# Shaping a nanobody to the strand and helix surface of an ATPase domain

A protein surface that mixes hydrocarbon with charge poses an awkward chemical problem. A binder gains by covering nonpolar side chains, but each polar group it takes out of water needs a new partner. The surface considered here combines leucines, alanines, charged side chains and strand backbone. It belongs to a histidine kinase/HSP90-like ATPase domain-containing protein from Streptosporangiaceae, and the binder is a nanobody (VHH).

Target sequence: MTGILLSLEFDQNAITHVRHLVQRAAHAAGLIGAALEDYVLAVHEAVTNAVKYGLGPRSIAIWEESGQFCCEVRDSGPGIPYHTLISDELAEHTPLGGRGLWLMRRLTHTTIQTSSTGTTVRLAAPLP

Starting nanobody: DVQLVESGGGLVQAGGSLGLSCAASGTFEDILGMGWYRQAPGKQREMVATSFDPDFPLYADSAKGRFTISRDNAKNTVYLQMNSLKPEDTAVYYCNYFLKMRGRGLSPYWGQGTQVTVSS

This is the structural model for those sequences.
């Protein structure tokens, strides 16, 4: 069991504020430099995807677990097609949001659960 | 060791106004954010307003236009001004601080809750 530090609902208007929150929280937890930049970019992609391709309500949760900084982004949309989910190609060859998924998986330890009722993306990075 | 002291709850008629405050004291390195959440009987706790960036507060749809969050960083105090109150605003209101602790990681701290009751 992990203690969730923060849980928020967000919409399109909050994308920048959520990014700043994640940046400040990850930095306070000990991520710095390239690790911080990479993590924030990955989470921003998940947040942007939830707005662009998901439906509301949308949420983000933040916690620390087993020496990792963790975020979870949820939406209530139609889910991610399987072929997009397993693609390792660059975004220019994966039209339905696959570029962001590729980036998330490259930059963080990413877990995705998706169905016709929504998508949950969990992004973790080790803390120093 | 951090202590949160909430005040300002009570009974008010629909259409009325009420102000909440929550002061943080104790030892911590930094405040990353402050906020207000509420829980009505039989419901899950929900966000009302948060201030992670003091220039860009976030509000739940049910609070927009009626509630204003503000903060006094010198006093480590967060406020919620609630106007045009409705019976559905009846809930226990909790302040929340998201803190960076010295020698520790991040920790959320919650107030004890203050009852707000809006009569019709």
């Amino acid at each position: 069991m992990t203690g969730i530090l923060l849980s928020l609902e967000f919409d399109q208007n909050a994308i920048t504020h959520v990014r700043h929150l994640v940046q400040r929280a990850a930095h306070a937890a000990g991520l710095i430099g390239a690790a911080l930049e990479d993590y924030v970019l990955a989470v921003h992609e998940a947040v942007t995807n939830a707005v662009k391709y998901g439906l509301g309500p949308r949420s983000i949760a933040i916690w620390e677990e087993s020496g990792q900084f963790c975020c979870e982004v949820r939406d209530s949309g139609p889910g991610i097609p399987y072929h997009t989910l397993i693609s390792d190609e660059l975004a220019e060859h994966t039209p339905l949001g696959g570029r962001g998924l590729w980036l998330m998986r490259r930059l963080t330890h990413t877990t995705i659960q998706t169905s016709s009722t929504g998508t949950t993306v969990r992004l973790a990075a080790p803390l120093p | 060791d951090v202590q949160l002291v909430e005040s300002g709850g009570g009974l008010v008629q629909a259409g009325g106004s009420l102000g909440l405050s929550c002061a943080a004291s104790g030892t911590f390195e930094d405040i990353l954010g402050m906020g207000w959440y509420r829980q009505a009987p039989g419901k899950q706790r929900e966000m009302v307003a948060t201030s992670f960036d003091p220039d860009f507060p976030l509000y739940a749809d049910s609070a927009k236009g009626r509630f204003t969050i503000s903060r006094d960083n010198a006093k480590n105090t967060v406020y919620l001004q609630m106007n045009s109150l409705k019976p559905e605003d009846t809930a226990v209101y909790y302040c929340n601080y998201f803190l960076k602790m010295r020698g520790r990681g991040l920790s959320p701290y919650w107030g004890q809750g203050t009852q707000v009751t809006v009569s019709s």

All structures and outcomes described here are computed predictions, and none comes from an experiment. Residues are numbered sequentially along each chain, without an antibody numbering scheme.

On the target, the site includes a strand running from L5 to E9, a helical face from N13 to A29, and further strand residues I62, E64 and F69. Every change is made in the binder, and each variant is compared with the baseline, meaning the best design so far. The first baseline is the starting nanobody, which has no reliably predicted position on the target.

## Variant 1: L32Q and F52Y

With L32Q in CDR1 and F52Y in CDR2, the design scores below the baseline. Both changes add polarity, through an amide at position 32 and a ring hydroxyl at position 52. Neither design settles into a dependable binding arrangement, so contacts cannot explain the difference.

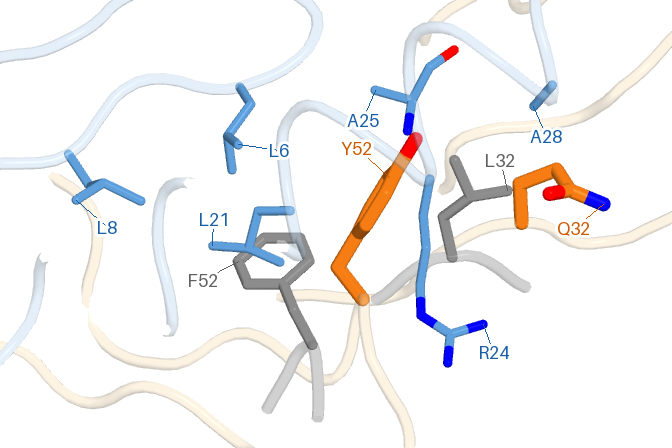
Binder changes L32Q and F52Y are shown with target L6, L8, L21, R24, A25 and A28, with old side chains in gray, new ones in orange and target residues in blue. The close-ups each come from a single predicted structure, whose polar contacts are dashed; the text follows the consensus of the predictions, so the two can differ.

## Variant 2: F98Q and L106Y

Predicted binding is weaker when CDR3 carries F98Q and L106Y. An aromatic ring gives way to a polar amide, and a leucine to a larger phenol. The nanobody's placement remains uncertain, and the two effects cannot be separated.

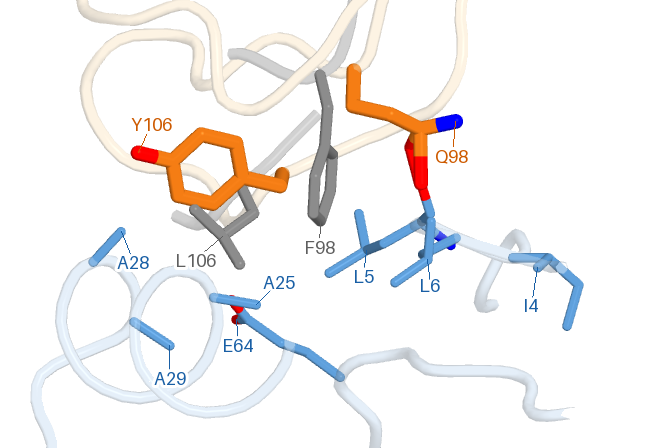
Binder changes F98Q and L106Y are shown with target L5, L6, A25, A28, A29 and E64.

## Variant 3: L58V and K100I

Combining L58V in CDR2 with K100I in CDR3 gives a design that is inferior by the score. Both new residues branch close to the backbone, and K100I also removes a positive charge. Again there is no trustworthy complex from which to read a cause.

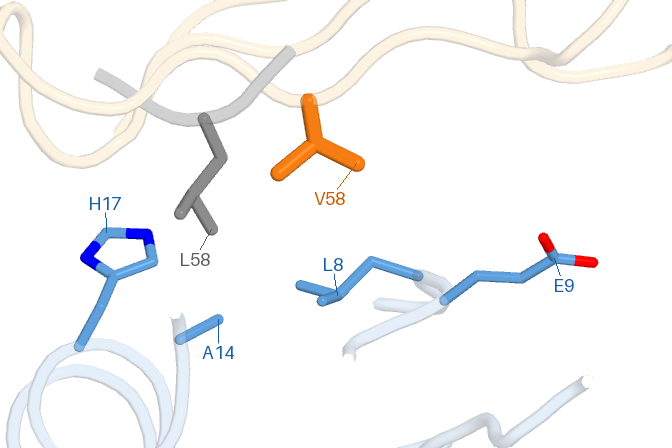
Binder change L58V is shown with target L8, E9, A14 and H17.

## Variant 4: L58Y

With L58Y alone, the modelled interaction gets weaker. The loss belongs to this one replacement of leucine by a bulkier aromatic residue, although the unresolved binding geometry leaves its structural cause unknown.

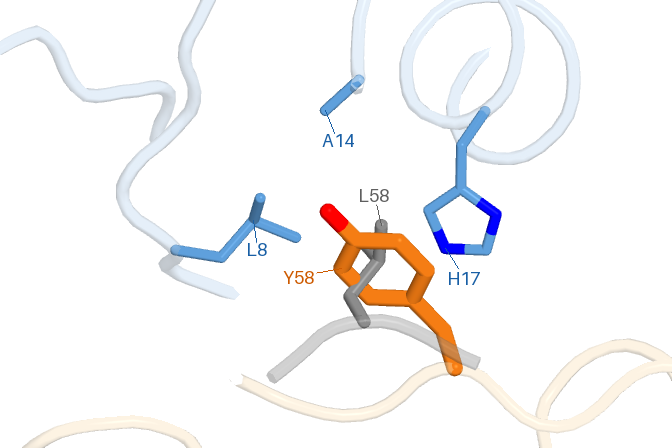
Binder change L58Y is shown with target L8, A14 and H17.

## Variant 5: L32Q and N96F

The pairing of L32Q with N96F scores below the baseline. It makes CDR1 more polar and the base of CDR3 more hydrophobic, without producing a credible docking position. Both variants containing L32Q fare poorly, but each includes a second change, so glutamine cannot be singled out. The starting nanobody remains the baseline.

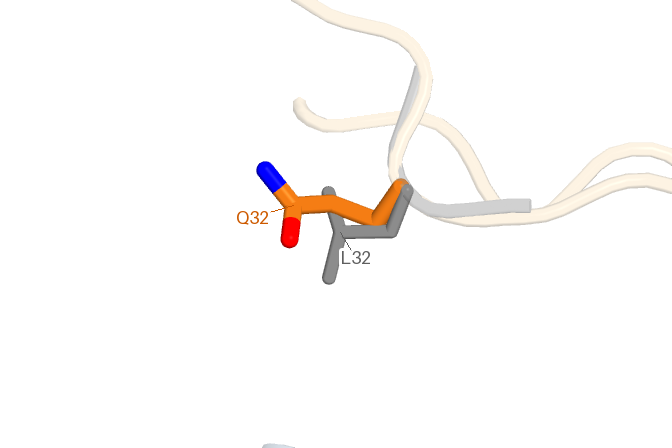
Binder change L32Q is shown with the old binder laid onto the new pose, with no target residue close enough to be drawn.

## Variant 6: P108A

Predicted binding is far stronger with P108A in CDR3. The nanobody now takes up a well-defined position, in which its A108 rests against target L5.

One methyl group is unlikely to explain so large a gain by burial alone. Proline restricts backbone rotation and lacks an amide hydrogen, so its removal may let CDR3 adopt a shape that fits beside the target strand. P108A is carried forward.

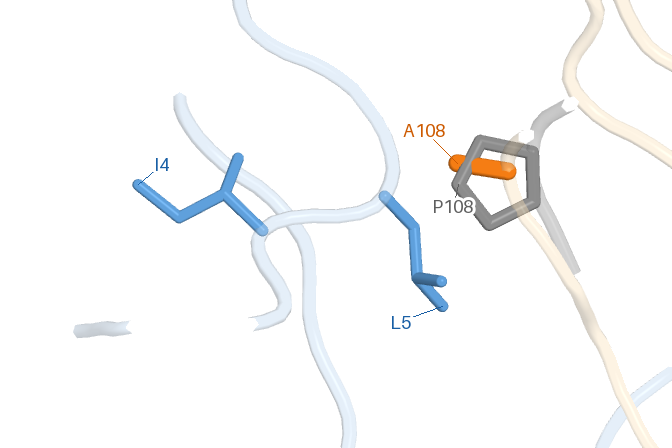
Binder change P108A is shown with target I4 and L5.

## Variant 7: K100E and S107A

The modelled interaction gets stronger with K100E and S107A, both in CDR3. Their own contacts hardly differ: binder position 100 lies against target A28 as either lysine or glutamate, and position 107 only grazes target L5 as either serine or alanine.

The adjustments occur elsewhere. Binder L32 settles against target R24 and A25, the backbone hydrogen bond to R24 passes from binder L32 to I31, and binder L106 loses contact with target A28. Reversing the charge at position 100 may suit a helix that carries arginine, but no salt bridge from E100 appears, and neither change is tested alone. Both enter the baseline.

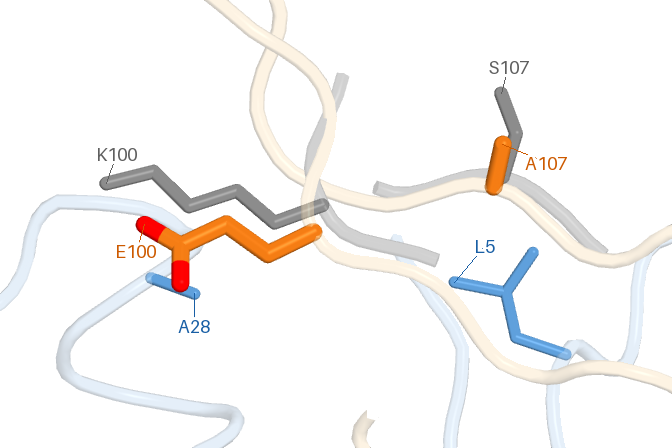
Binder changes K100E and S107A are shown with target L5 and A28.

## Variant 8: G33A and F52L

The design with G33A in CDR1 and F52L in CDR2 is superior by the score. Binder G33 has no stable contact with the target, whereas A33 reaches target L6. Binder F52 lies against target L8, H17 and L21 and makes a backbone hydrogen bond to R24, while the smaller L52 retains only H17.

Nearby, binder D53 exchanges a hydrogen bond to target H17 for close contact and a salt bridge with R24. Binder L106 regains target A28, while binder I31 loses its hydrogen bond to R24 and binder F56 leaves target N13. The added methyl and new charge pair plausibly outweigh these losses, though the credit cannot be divided between the changes. Both are kept.

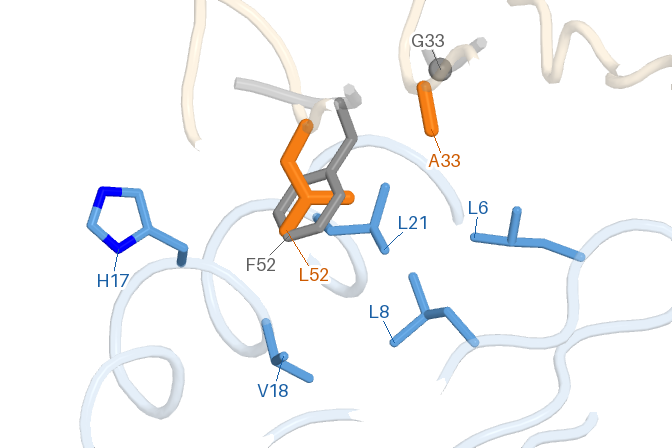
Binder changes G33A and F52L are shown with target L6, L8, H17, V18 and L21.

## Variant 9: F56H and F98Y

With F56H in CDR2 and F98Y in CDR3, predicted binding is far weaker. In the baseline, binder F56 covers target A14 and H17, and binder F98 nestles among target L5, L6, L21, A25 and I62, a nonpolar patch spanning strands and helix.

In the variant the whole nanobody shifts. Its H56 meets target N13, and its Y98 lies against target L6 and L8 while hydrogen bonding to the backbone of S7. Binder Y37 loses its own bond to that backbone, and binder L32 and A33 lose target A25 and L6, respectively. New contacts from binder D53 to target H17, and from binder L58 to target E9 and F10, evidently do not compensate. The more polar rings may suit the original nonpolar surroundings less well.

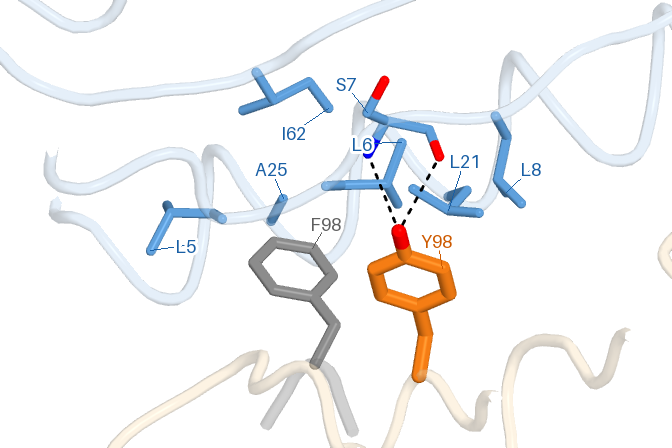
Binder change F98Y is shown with target L5, L6, S7, L8, L21, A25 and I62.

## Variant 10: L58N

L58N in CDR2 scores about level with the baseline. Binder L58 leans on target L8, whereas N58 hydrogen bonds to the backbone of target E9. Binder I31, F56 and L106 also gain contacts with target R24, N13 and A29, respectively. The amide finds a partner, which may offset the lost hydrophobic contact. The baseline keeps leucine.

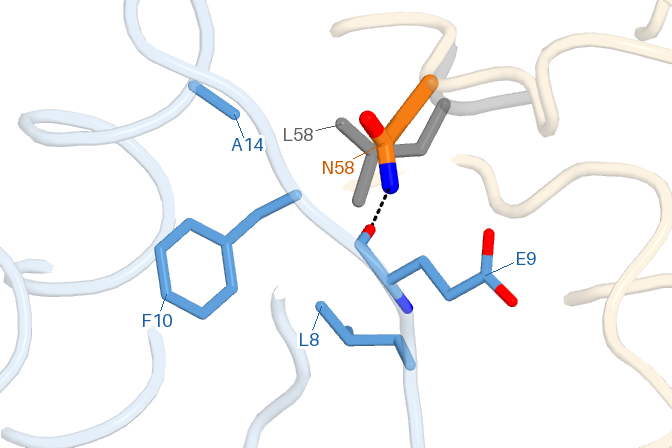
Binder change L58N is shown with target L8, E9, F10 and A14.

## Variant 11: L106I

Predicted binding is essentially unchanged by L106I in CDR3. Binder L106 touches target L5, A25 and A28, and isoleucine keeps these while also reaching A29, E64 and F69. The isomers have the same volume, so the wider set of neighbours may reflect little extra burial. The change is not adopted.

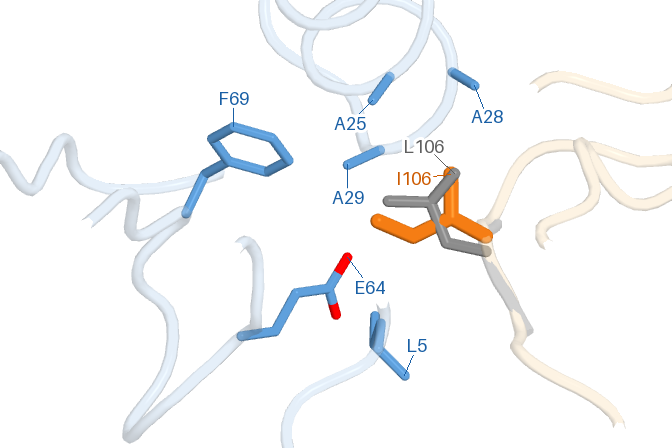
Binder change L106I is shown with target L5, A25, A28, A29, E64 and F69.

## Variant 12: L32V and A108I

Together, L32V in CDR1 and A108I in CDR3 make the modelled interaction weaker. Binder L32 sits against target R24 and A25, but the shorter valine only brushes L21 and R24. Binder I108 keeps alanine's contact with target L5 and adds L6.

Binder E100 gains a salt bridge to target R24, yet binder A33 loses target L6, D53 loses its snug fit against R24, and F98 loses I62. Shrinking one residue while enlarging another may unsettle the interface, though either could be responsible.

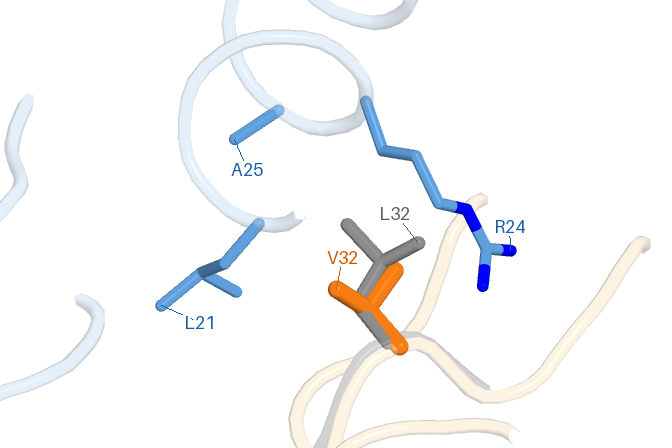
Binder change L32V is shown with target L21, R24 and A25.

## Variant 13: F98Y and A108H

The CDR3 pair F98Y and A108H scores far below the baseline. Binder Y98 retains target L6, L21 and A25 but gives up L5 and I62. Binder H108 touches target L5, as alanine does, and adds a hydrogen bond to its backbone, while binder A33 loses target L6. The new bond apparently cannot repay the disturbance of the nonpolar patch.

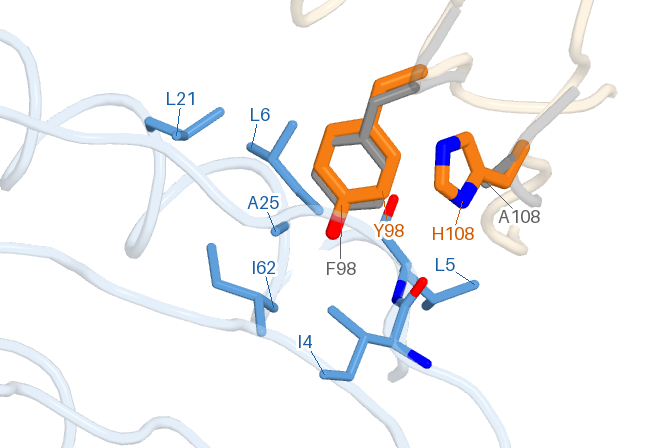
Binder changes F98Y and A108H are shown with target I4, L5, L6, L21, A25 and I62.

## Variant 14: L52M and F98M

A design with L52M in CDR2 and F98M in CDR3 is inferior by the score. Binder M52 reaches beyond leucine's partner, target H17, to L8, V18 and L21. Binder M98 keeps target L5, L6 and L21 but loses A25 and I62.

Binder Y37, T50 and L106 gain contacts with target S7, L8 and A29, respectively, while the salt bridge from binder K64 to target D11 disappears. Flexible methionine may fill the patch less well than a flat phenyl ring, although the effect of L52M is not separated out.

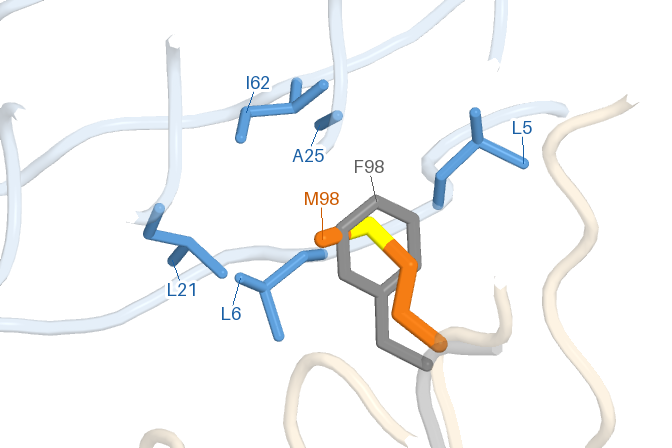
Binder change F98M is shown with target L5, L6, L21, A25 and I62.

## Variant 15: F98Y

With F98Y alone, predicted binding is weaker. The binder's ring still meets target L5, L6, L21 and A25, but it loses I62, and binder A33 loses target L6. The added hydroxyl is probably hard to accommodate among these nonpolar side chains.

This variant also clarifies variants 9 and 13, which share its baseline. Both fall further than F98Y alone, suggesting that F56H and A108H each add a penalty, at least alongside Y98.

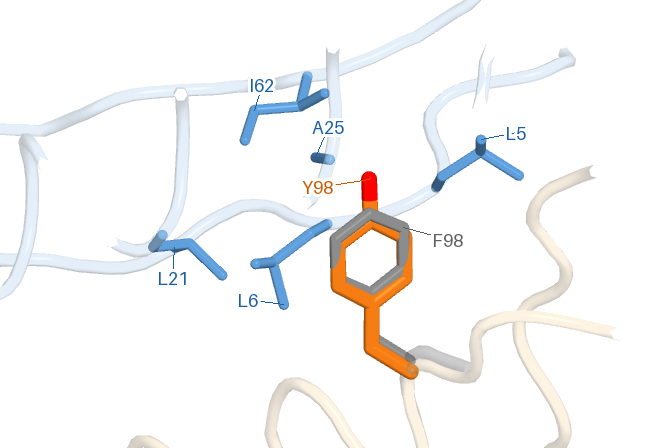
Binder change F98Y is shown with target L5, L6, L21, A25 and I62.

## The resulting design

The best design overall is variant 8, which carries G33A, F52L, K100E, S107A and P108A. It scores far above the starting nanobody, and its interface is predicted with confidence.

Final nanobody: DVQLVESGGGLVQAGGSLGLSCAASGTFEDILAMGWYRQAPGKQREMVATSLDPDFPLYADSAKGRFTISRDNAKNTVYLQMNSLKPEDTAVYYCNYFLEMRGRGLAAYWGQGTQVTVSS

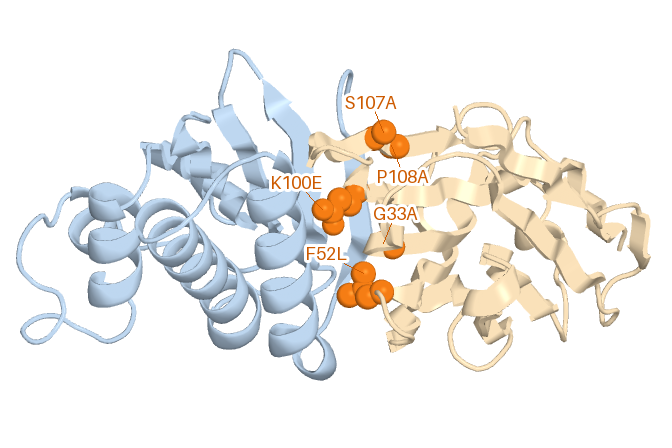
The whole final complex is shown with the target in pale blue, the binder in pale orange and the side chains that differ from the start as orange spheres.

## What this target wants from a binder

The predictions favor a nonpolar centre, with binder F98 against target L5, L6, L21, A25 and I62. Around it, they favor small residues at binder positions 33 and 108, meeting target L6 and L5, and aliphatic side chains at 32 and 106 along the helix. Binder L52 and F56 cover target H17, while framework M47 lies against target L8 and E9. Leucine and isoleucine serve about equally at binder position 106, as do leucine and asparagine at 58.

Polar groups in the favored design have specific partners. Binder D30 and D53 form salt bridges with target R24, and binder K64 pairs with target D11. Hydrogen bonds link binder Y37 to the backbone of target S7, binder R104 to target H27, and the backbones of binder G105 and target A28.

The clearest things to avoid are proline at binder position 108 and tyrosine at 98. Paired changes give more tentative warnings against bulk at 108, histidine at 56, a shorter or polar residue at 32, and glutamine or methionine at 98. Throughout, the predictions favor preserving the fit of the nonpolar centre over gaining extra contacts at its expense.